# Side-chain chemistry of a minibinder against a CBS domain protein

A site that mixes hydrocarbon surface, charged side chains and exposed backbone poses a problem of compromise: a binder must cover the greasy parts without leaving polar groups stranded. The site here belonged to a CBS domain-containing protein from candidate division MSBL1, and the binder was a 64-residue design with two helices joined by a long loop. All structures and outcomes were computed, and none was measured in an assay.

Target sequence: MPVAKEIMVKNVKTFHSKNKVSEVAKTFAEHGISGAPVVDDERKVAGVITEHYIIKLGEEHPKLLTPIESHLPLSLGLSIKDHDPEKMAEALNDIKEKKVEEVMTKKVKTLPPEAGLGEIARTMEKHKINRIPIVDEENKLLGIVARADVIKAFWEKQEE

Starting binder sequence: SELLRARRRWQRALARLRQALEAAGEEDKPTDGSGVPSQVDPNNPVQVARHRARVAFYRLMEAV

Structure prediction before any mutation:
Amino acid sequence: MPVAKEIMVKNVKTFHSKNKVSEVAKTFAEHGISGAPVVDDERKVAGVITEHYIIKLGEEHPKLLTPIESHLPLSLGLSIKDHDPEKMAEALNDIKEKKVEEVMTKKVKTLPPEAGLGEIARTMEKHKINRIPIVDEENKLLGIVARADVIKAFWEKQEE
Amino acid sequence: SELLRARRRWQRALARLRQALEAAGEEDKPTDGSGVPSQVDPNNPVQVARHRARVAFYRLMEAV
Repeated sequence: MPVAKEIMVKNVKTFHSKNKVSEVAKTFAEHGISGAPVVDDERKVAGVITEHYIIKLGEEHPKLLTPIESHLPLSLGLSIKDHDPEKMAEALNDIKEKKVEEVMTKKVKTLPPEAGLGEIARTMEKHKINRIPIVDEENKLLGIVARADVIKAFWEKQEE
Repeated sequence: SELLRARRRWQRALARLRQALEAAGEEDKPTDGSGVPSQVDPNNPVQVARHRARVAFYRLMEAV
């Protein structure tokens, strides 16, 4: 039965932990992708940045549109939503200057290259994820296994 | 102004995302899906709405 290193994709799109949020948002918008691993200078997995965390920055910034304003009576609204371009520009520049490491989730589910198909599949199901970074003993990124790769590998074993 | 127009487009995209989440019976929160999603599925209304909100937010950041 194959293991993660035998089915993983090695050519993985990543960001660096010191990248700016604006660079990630640009890449996601231009390439139609919704997430990527974040690595440091040693290519160790530091986290995952996704569309959710980028959208959340805008929704939760006190000087922009907040989720509270969309759910609450006007009496609880913040006046900063009231067309103050200078405060909006200030808030957007704050967001653009954030580094990926400040925004990403650090709770990353990874597996070693020797992980079997069963373990990979159980991890995906338990955590409801479709892609798992494969890392070595030093937590350096080796590749990614997608759910489709797991399904394909199981199917190929049954074709005897 | 261009900044205010970009903000309004972003606000509309967020409203559509909330509508899509509600229609799907989903909450707008991170899951344990901290793995790496990739291509947006064009047949998934929630993923499409998230992508459009992300594009609108990027354009809002560009307007500054």

In the starting model, the binder's first helix lay against target residues including Glu59, Leu65 and Met88. Its loop paired with the target backbone at Gly32 and Ser34, and its second helix ran from the target's Ala29 and Glu51 toward Leu92 and Lys96. Each round modified the best design so far and was judged against it.

## Round 1

R7H+Q11L+V36L was evaluated for its effect on binding, and the prediction was favorable. In the binder's first helix, His7 kept arginine's contact with the target's Met88, added His83 and hydrogen-bonded to the Leu64 backbone. Binder Leu11 only grazed the target, while loop residue 36 moved from the target's Arg131 and Ile144 to Val9 and Val12. No single substitution could be credited, and all three were carried forward.

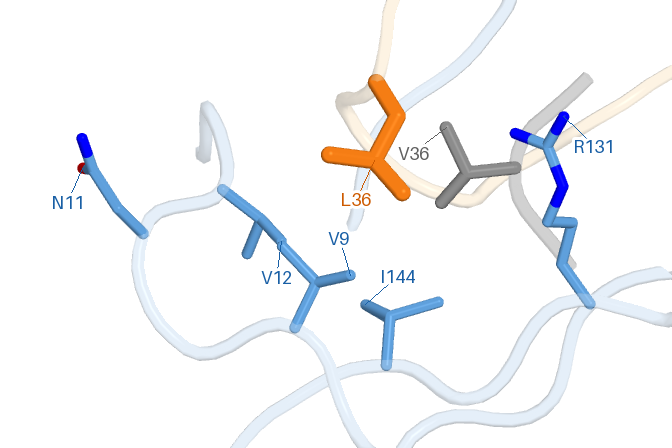
V36L near target Val9, Val12, Arg131 and Ile144, with the old binder overlaid on the new pose (old side chain gray, new orange, target blue). The close-ups each come from a single predicted structure, whose polar contacts are dashed; a bond that most other predictions lack is treated as absent in the text.

## Round 2

H7R+R12E+F57L was predicted to lower affinity sharply. Binder Arg7 retained the histidine's contacts, but Leu57 in the second helix kept only the target's Ile54, losing Ile55 and Gly58. Thinner packing may have contributed, as may the charge reversal at binder position 12, although that residue had hardly touched the target.

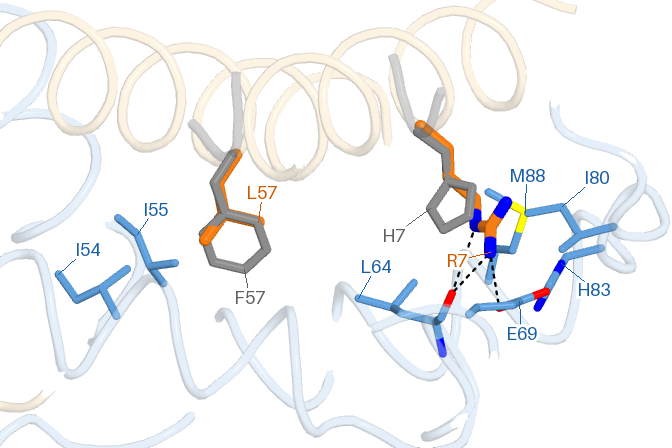
H7R and F57L with target Ile54, Ile55, Leu64, His83 and Met88.

## Round 3

After R18H+F57L, the binder showed a predicted loss in affinity. Its His18 hydrogen-bonded to the target's Glu59, replacing arginine's bonds to the Ser70 and Leu72 backbone. Binder Leu57 again reached only the target's Ile54, so either substitution could have been responsible.

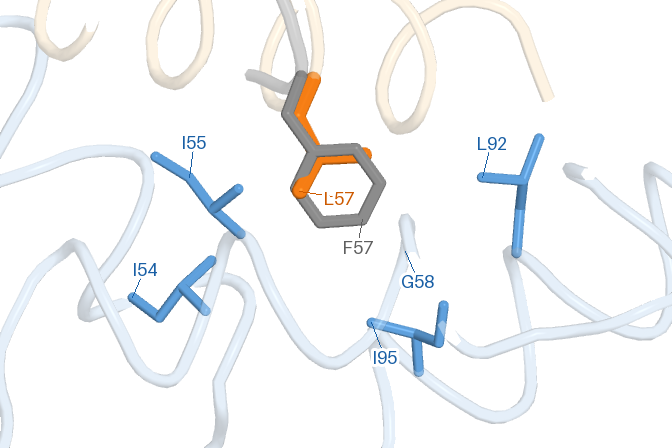
F57L with target Ile54, Ile55 and Gly58.

## Round 4

The L14F+K29L+Y58Q variant was expected to bind much more weakly. Binder Phe14 added contact with the target's Ile55, and loop residue 29 stayed peripheral. Binder Gln58 still met the target's Ala25, Lys26 and Ala29, but a polar amide plausibly covered them less well than an aromatic ring. The binder's His7 also lost its hydrogen bond.

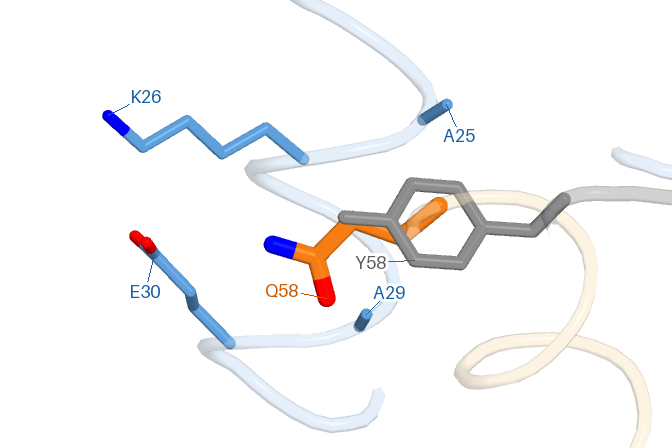
Y58Q with target Ala25, Lys26 and Ala29.

## Round 5

With R12E+G33E+M61E, the target was predicted to associate far less readily with the binder. The pose shifted, and the binder's Trp10 left the target's Gly58 and Glu59. Binder Glu12 and Glu33 found little to touch, while Glu61 kept methionine's contacts with the target's Lys96 without forming a salt bridge. The new carboxylates apparently gained no charged partners.

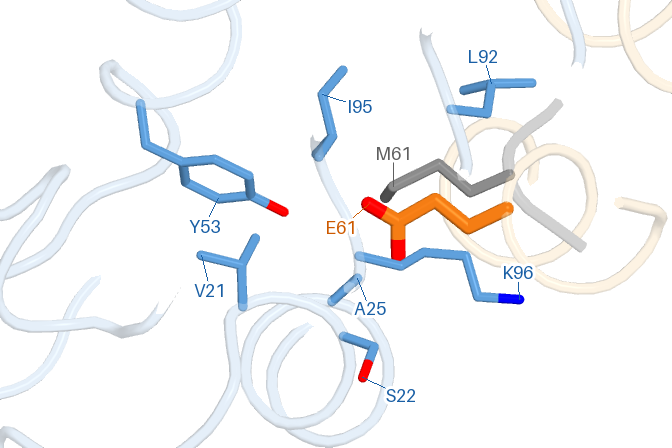
M61E with target Leu92, Ile95 and Lys96.

## Round 6

The predicted effect of L11H+R12I+G33L on binding was unfavorable. Binder His11 gained a hydrogen bond to the target's Leu64 backbone, Leu33 settled against Val48 and Arg131, and Ile12 made no lasting contact. Farther along the first helix, the binder's Ala15 and Arg16 lost the target's Leu74, which may have outweighed the gains.

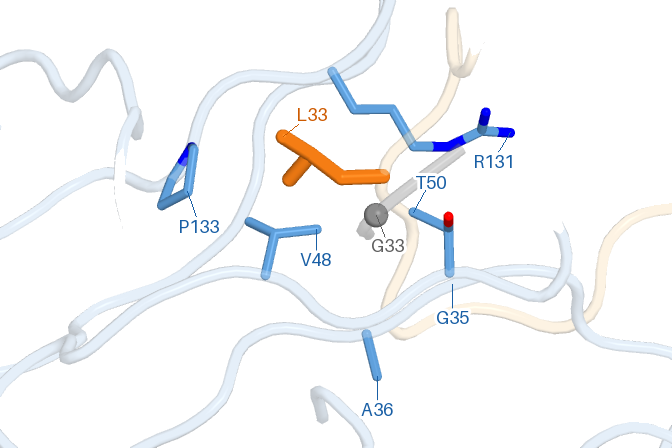
G33L with target Val48, Thr50 and Arg131.

## Round 7

Y58L+M61D was classed as strongly affinity-lowering in the prediction. No reliable pose emerged, so the new contacts could not be read. The pair removed the binder's ring from the target's Ala25, Lys26 and Ala29 and its long nonpolar chain from Lys96, suggesting that at least one mattered.

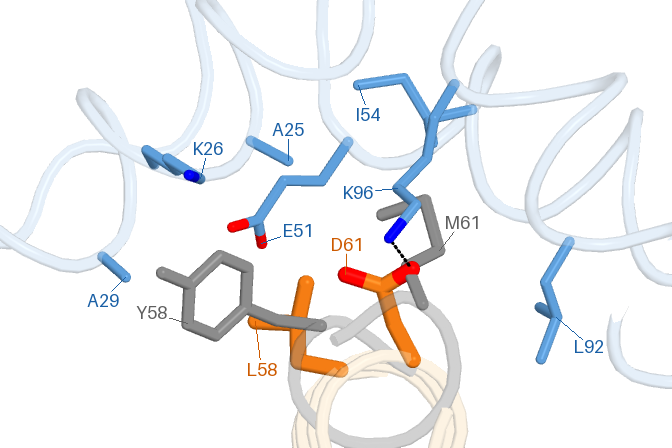
Y58L and M61D with target Ala25, Lys26, Ala29 and Lys96.

## Round 8

A15R+R54L+F57L brought a predicted gain in affinity. Binder Leu54 gave up arginine's salt bridge to the target's Glu51 and nestled among Ala25, Phe28, Ala29, Glu51, Ile54 and Ile55. Binder Leu57 met the target's Ile54 and Gly58, while Arg15 had no stable partner. The pose shifted, and the binder's Asp28 paired with the target's Lys56.

Filling this largely nonpolar patch was the likeliest explanation, though R54L was not tested alone. F57L, previously seen in losing combinations, was evidently tolerable here. All three substitutions were kept.

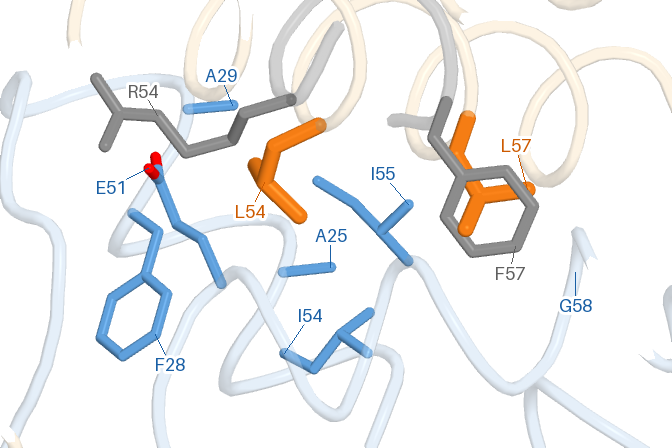
R54L and F57L with target Ala25, Phe28, Ala29, Glu51, Ile54, Ile55 and Gly58.

## Round 9

The L11I+L60I+M61K variant was modelled as binding far worse. Binder Ile11 lost the target's Thr66 and Glu69, and although Ile60 still touched the target's Leu92, binder Val64 no longer did. Binder Lys61 lost the backbone hydrogen bond to the target's Lys96 and put a like charge beside it, a plausible penalty.

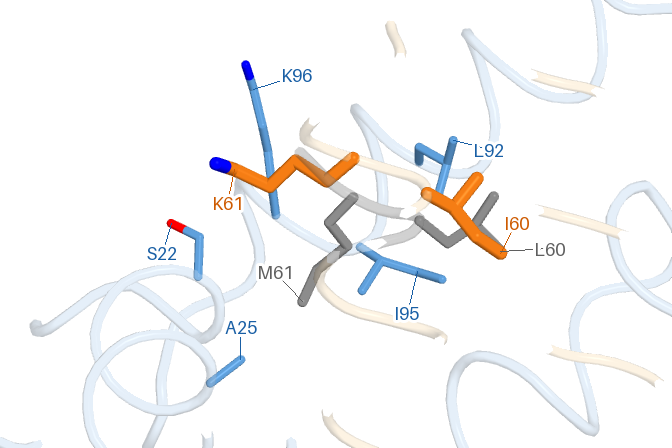
L60I and M61K with target Leu92, Ile95 and Lys96.

## Round 10

The target was predicted to bind R12I+R50Q+H51L less readily than the best design so far. Binder Ile12 gained the target's Leu74, but Gln50 only brushed the Glu51 and Ile55 that arginine had covered. Binder Leu51 could not replace histidine's hydrogen bond to the target's Glu51, so that acid probably lost useful polar support.

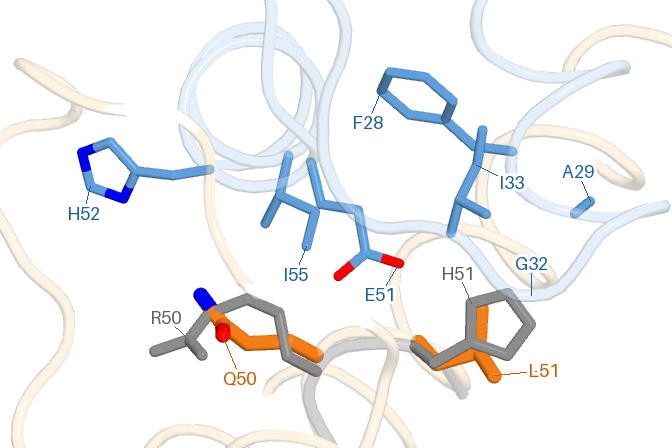
R50Q and H51L with target Ala29, Gly32, Glu51 and Ile55.

## Round 11

For G33A+S34T+S38N, the computed effect on binding was neutral. In the binder loop, Ala33 remained marginal, and Thr34 and Asn38 lost the serines' hydrogen bonds to the target's Arg131. Asn38 instead paired backbone to backbone with the target's Ser34, perhaps in compensation. The set was not adopted.

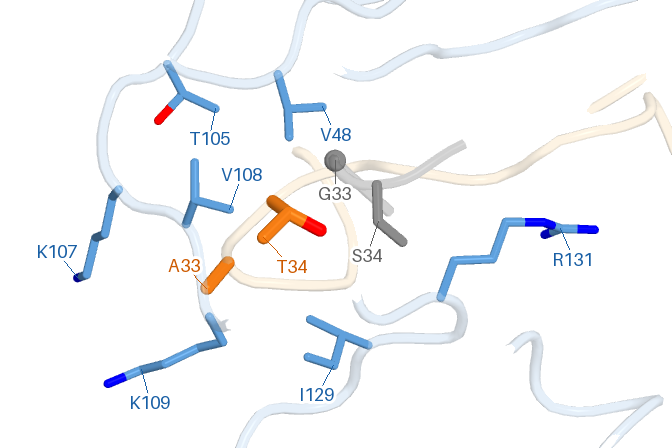
G33A and S34T near target Val48, Ile129 and Arg131, with the old binder overlaid on the new pose.

## Round 12

R18F+H51L+L54Y was predicted to be severely affinity-lowering, and it gave no trustworthy pose. It removed the binder's salt bridge to the target's Glu59 and its hydrogen bond to Glu51. Tyrosine may also have been too bulky for the patch that binder Leu54 had filled.

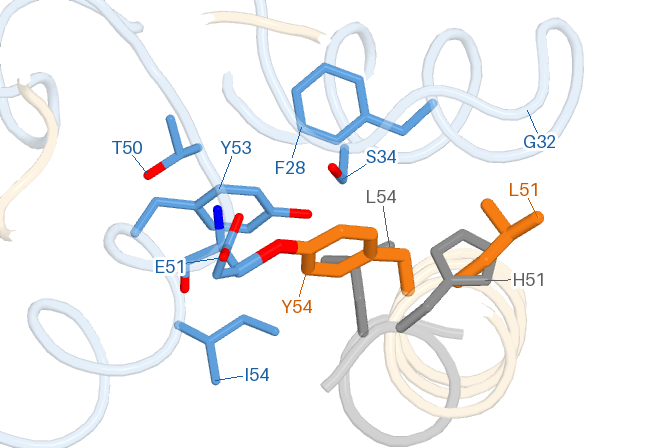
H51L and L54Y with target Phe28, Gly32, Glu51 and Ile54.

## Round 13

After H7R+L36V, predicted affinity was level with the best design so far. Binder residue 7 touched the target's Met88 either way, and Val36 exchanged the target's Ala36 and Pro37 for Arg131. These reversions seemed to trade comparable contacts and were not retained.

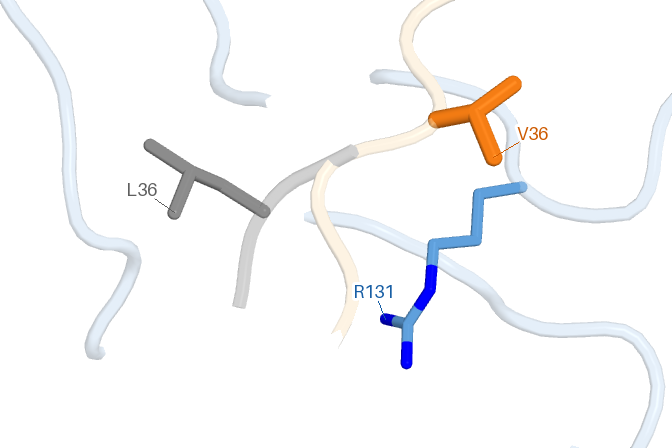
L36V near target Arg131, with the old binder overlaid on the new pose.

## Round 14

The R12W+R50H variant was expected to bind worse. Binder Trp12 found no steady partner, while His50 kept the target's Glu51 and Ile55 and added His52. The binder's Asp28 lost its salt bridge to the target's Lys56, and weaker positive charge near Glu51 may also have hurt.

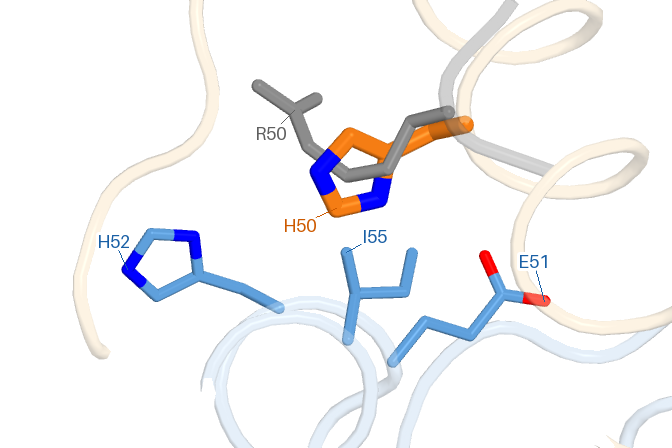
R50H with target Glu51, His52 and Ile55.

## Round 15

W10D+V64D was predicted to associate with the target far less readily, and no dependable pose was found. Binder Trp10 had rested on the target's Gly58 and Glu59, and Val64 on Ala89 and Leu92. Aspartates would likely have faced repulsion at the first site and shed water without compensation at the second.

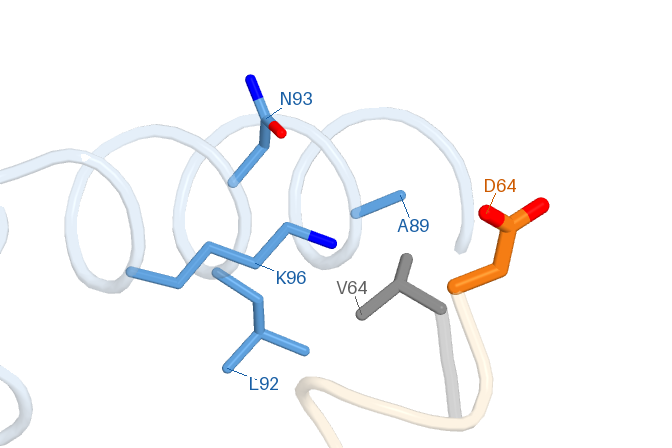
V64D with target Ala89, Leu92 and Lys96.

## Round 16

The predicted verdict on L11A+G33M+V40S was neutral. Binder Met33 spread over the target's Ala36, Pro37, Val48, Arg131 and Ile144. However, binder Ser40 lost the backbone pairing with the target's Gly32, and Ala11 lost Glu69. Gains and losses apparently cancelled, and the variant was set aside.

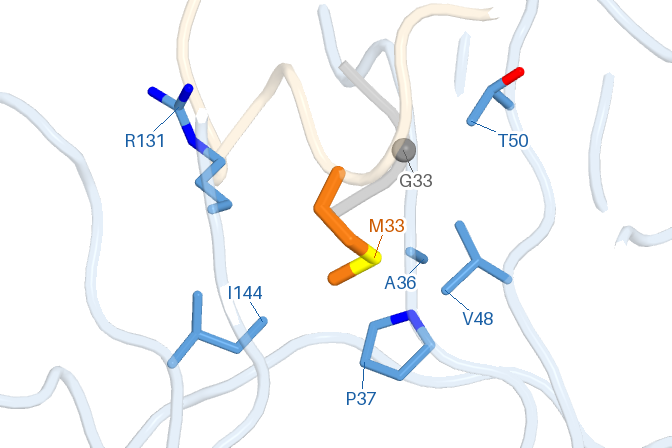
G33M with target Ala36, Pro37, Val48, Arg131 and Ile144.

## Round 17

S34A+H51M+L54K was computed to reduce affinity greatly. Binder Lys54 formed a salt bridge with the target's Glu51 but abandoned Ala25, Ala29, Ile54 and Ile55. Binder Met51 lost steady contact, Ala34 lost the hydrogen bond to the target's Arg131, and the pose shifted. The result fitted a preference for nonpolar packing at binder position 54, without isolating it.

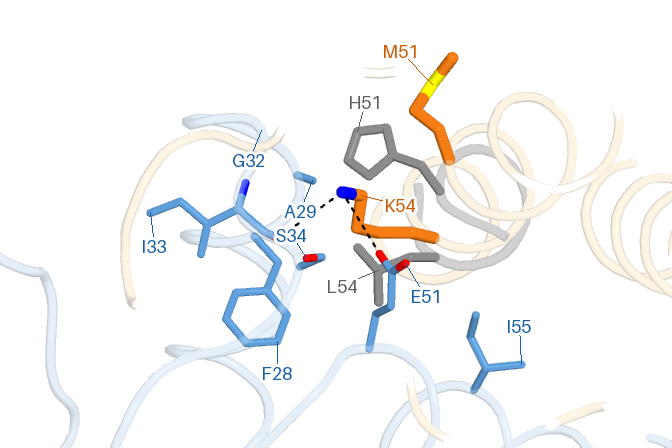
H51M and L54K with target Phe28, Ala29, Glu51 and Ile55.

## Round 18

W10F+L36V gave a predicted rise in affinity. Binder Phe10 stayed on the target's Gly58 but left Glu59, and His7 regained its bond to the target's Leu64 backbone. Binder Val36 lay against the target's Pro37, Arg131 and Ile144 and paired backbone to backbone with Arg131. Since L36V had been neutral alongside H7R, the gain probably depended on its companions. Both substitutions were kept.

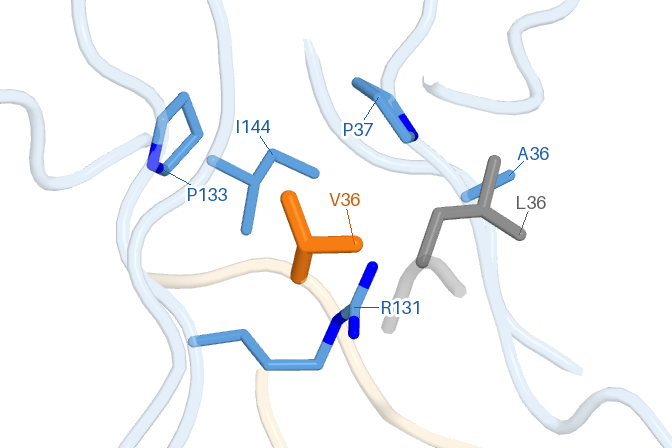
L36V near target Pro37, Arg131 and Ile144, with the old binder overlaid on the new pose.

## The best design overall

The round 18 design carried R7H+W10F+Q11L+A15R+R54L+F57L relative to the start. It had a confidently modelled interface and was predicted to bind far better than the starting binder.

Final binder sequence: SELLRAHRRFLRALRRLRQALEAAGEEDKPTDGSGVPSQVDPNNPVQVARHRALVALYRLMEAV

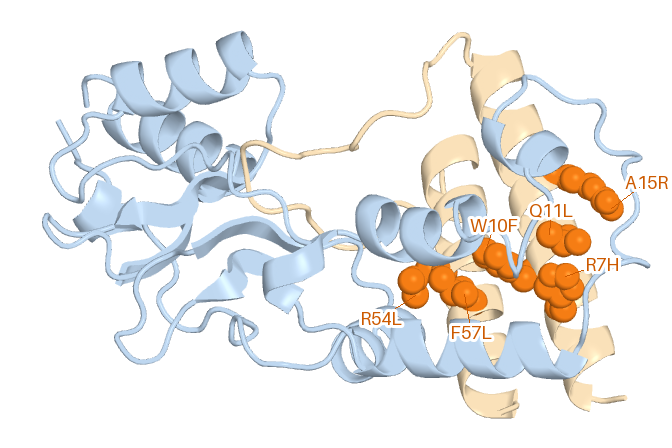
The final complex, with the target pale blue, the binder pale orange and side chains that differ from the start as orange spheres.

## What the target wanted

The predictions favored a largely nonpolar face on the binder's second helix. Leu54 filled the target's Phe28, Ile54 and Ile55 patch, with Leu57 alongside. Binder Tyr58 covered the target's Ala25 and Ala29, Met61 lay against Lys96, and Leu60 and Val64 met Leu92. Polar residues suited the edges, with binder Arg50 and His51 beside the target's Glu51, Arg18 paired with Glu59, and Asp28 with Lys56.

The best model also placed an aromatic ring at binder position 10 over the target's Gly58, and His7 against Met88 and the Leu64 backbone. Its loop made backbone hydrogen bonds through positions 36, 38 and 40, while position 33 tolerated both alanine and methionine.

The predictions disfavored combinations that put charge at binder positions 10, 61 or 64, removed Tyr58, Arg50 or His51, or replaced Leu54 with lysine or tyrosine. Every variant that replaced binder Arg12 also fared worse, which its sparse contacts did not explain. Because substitutions always came in groups, these preferences remained inferences.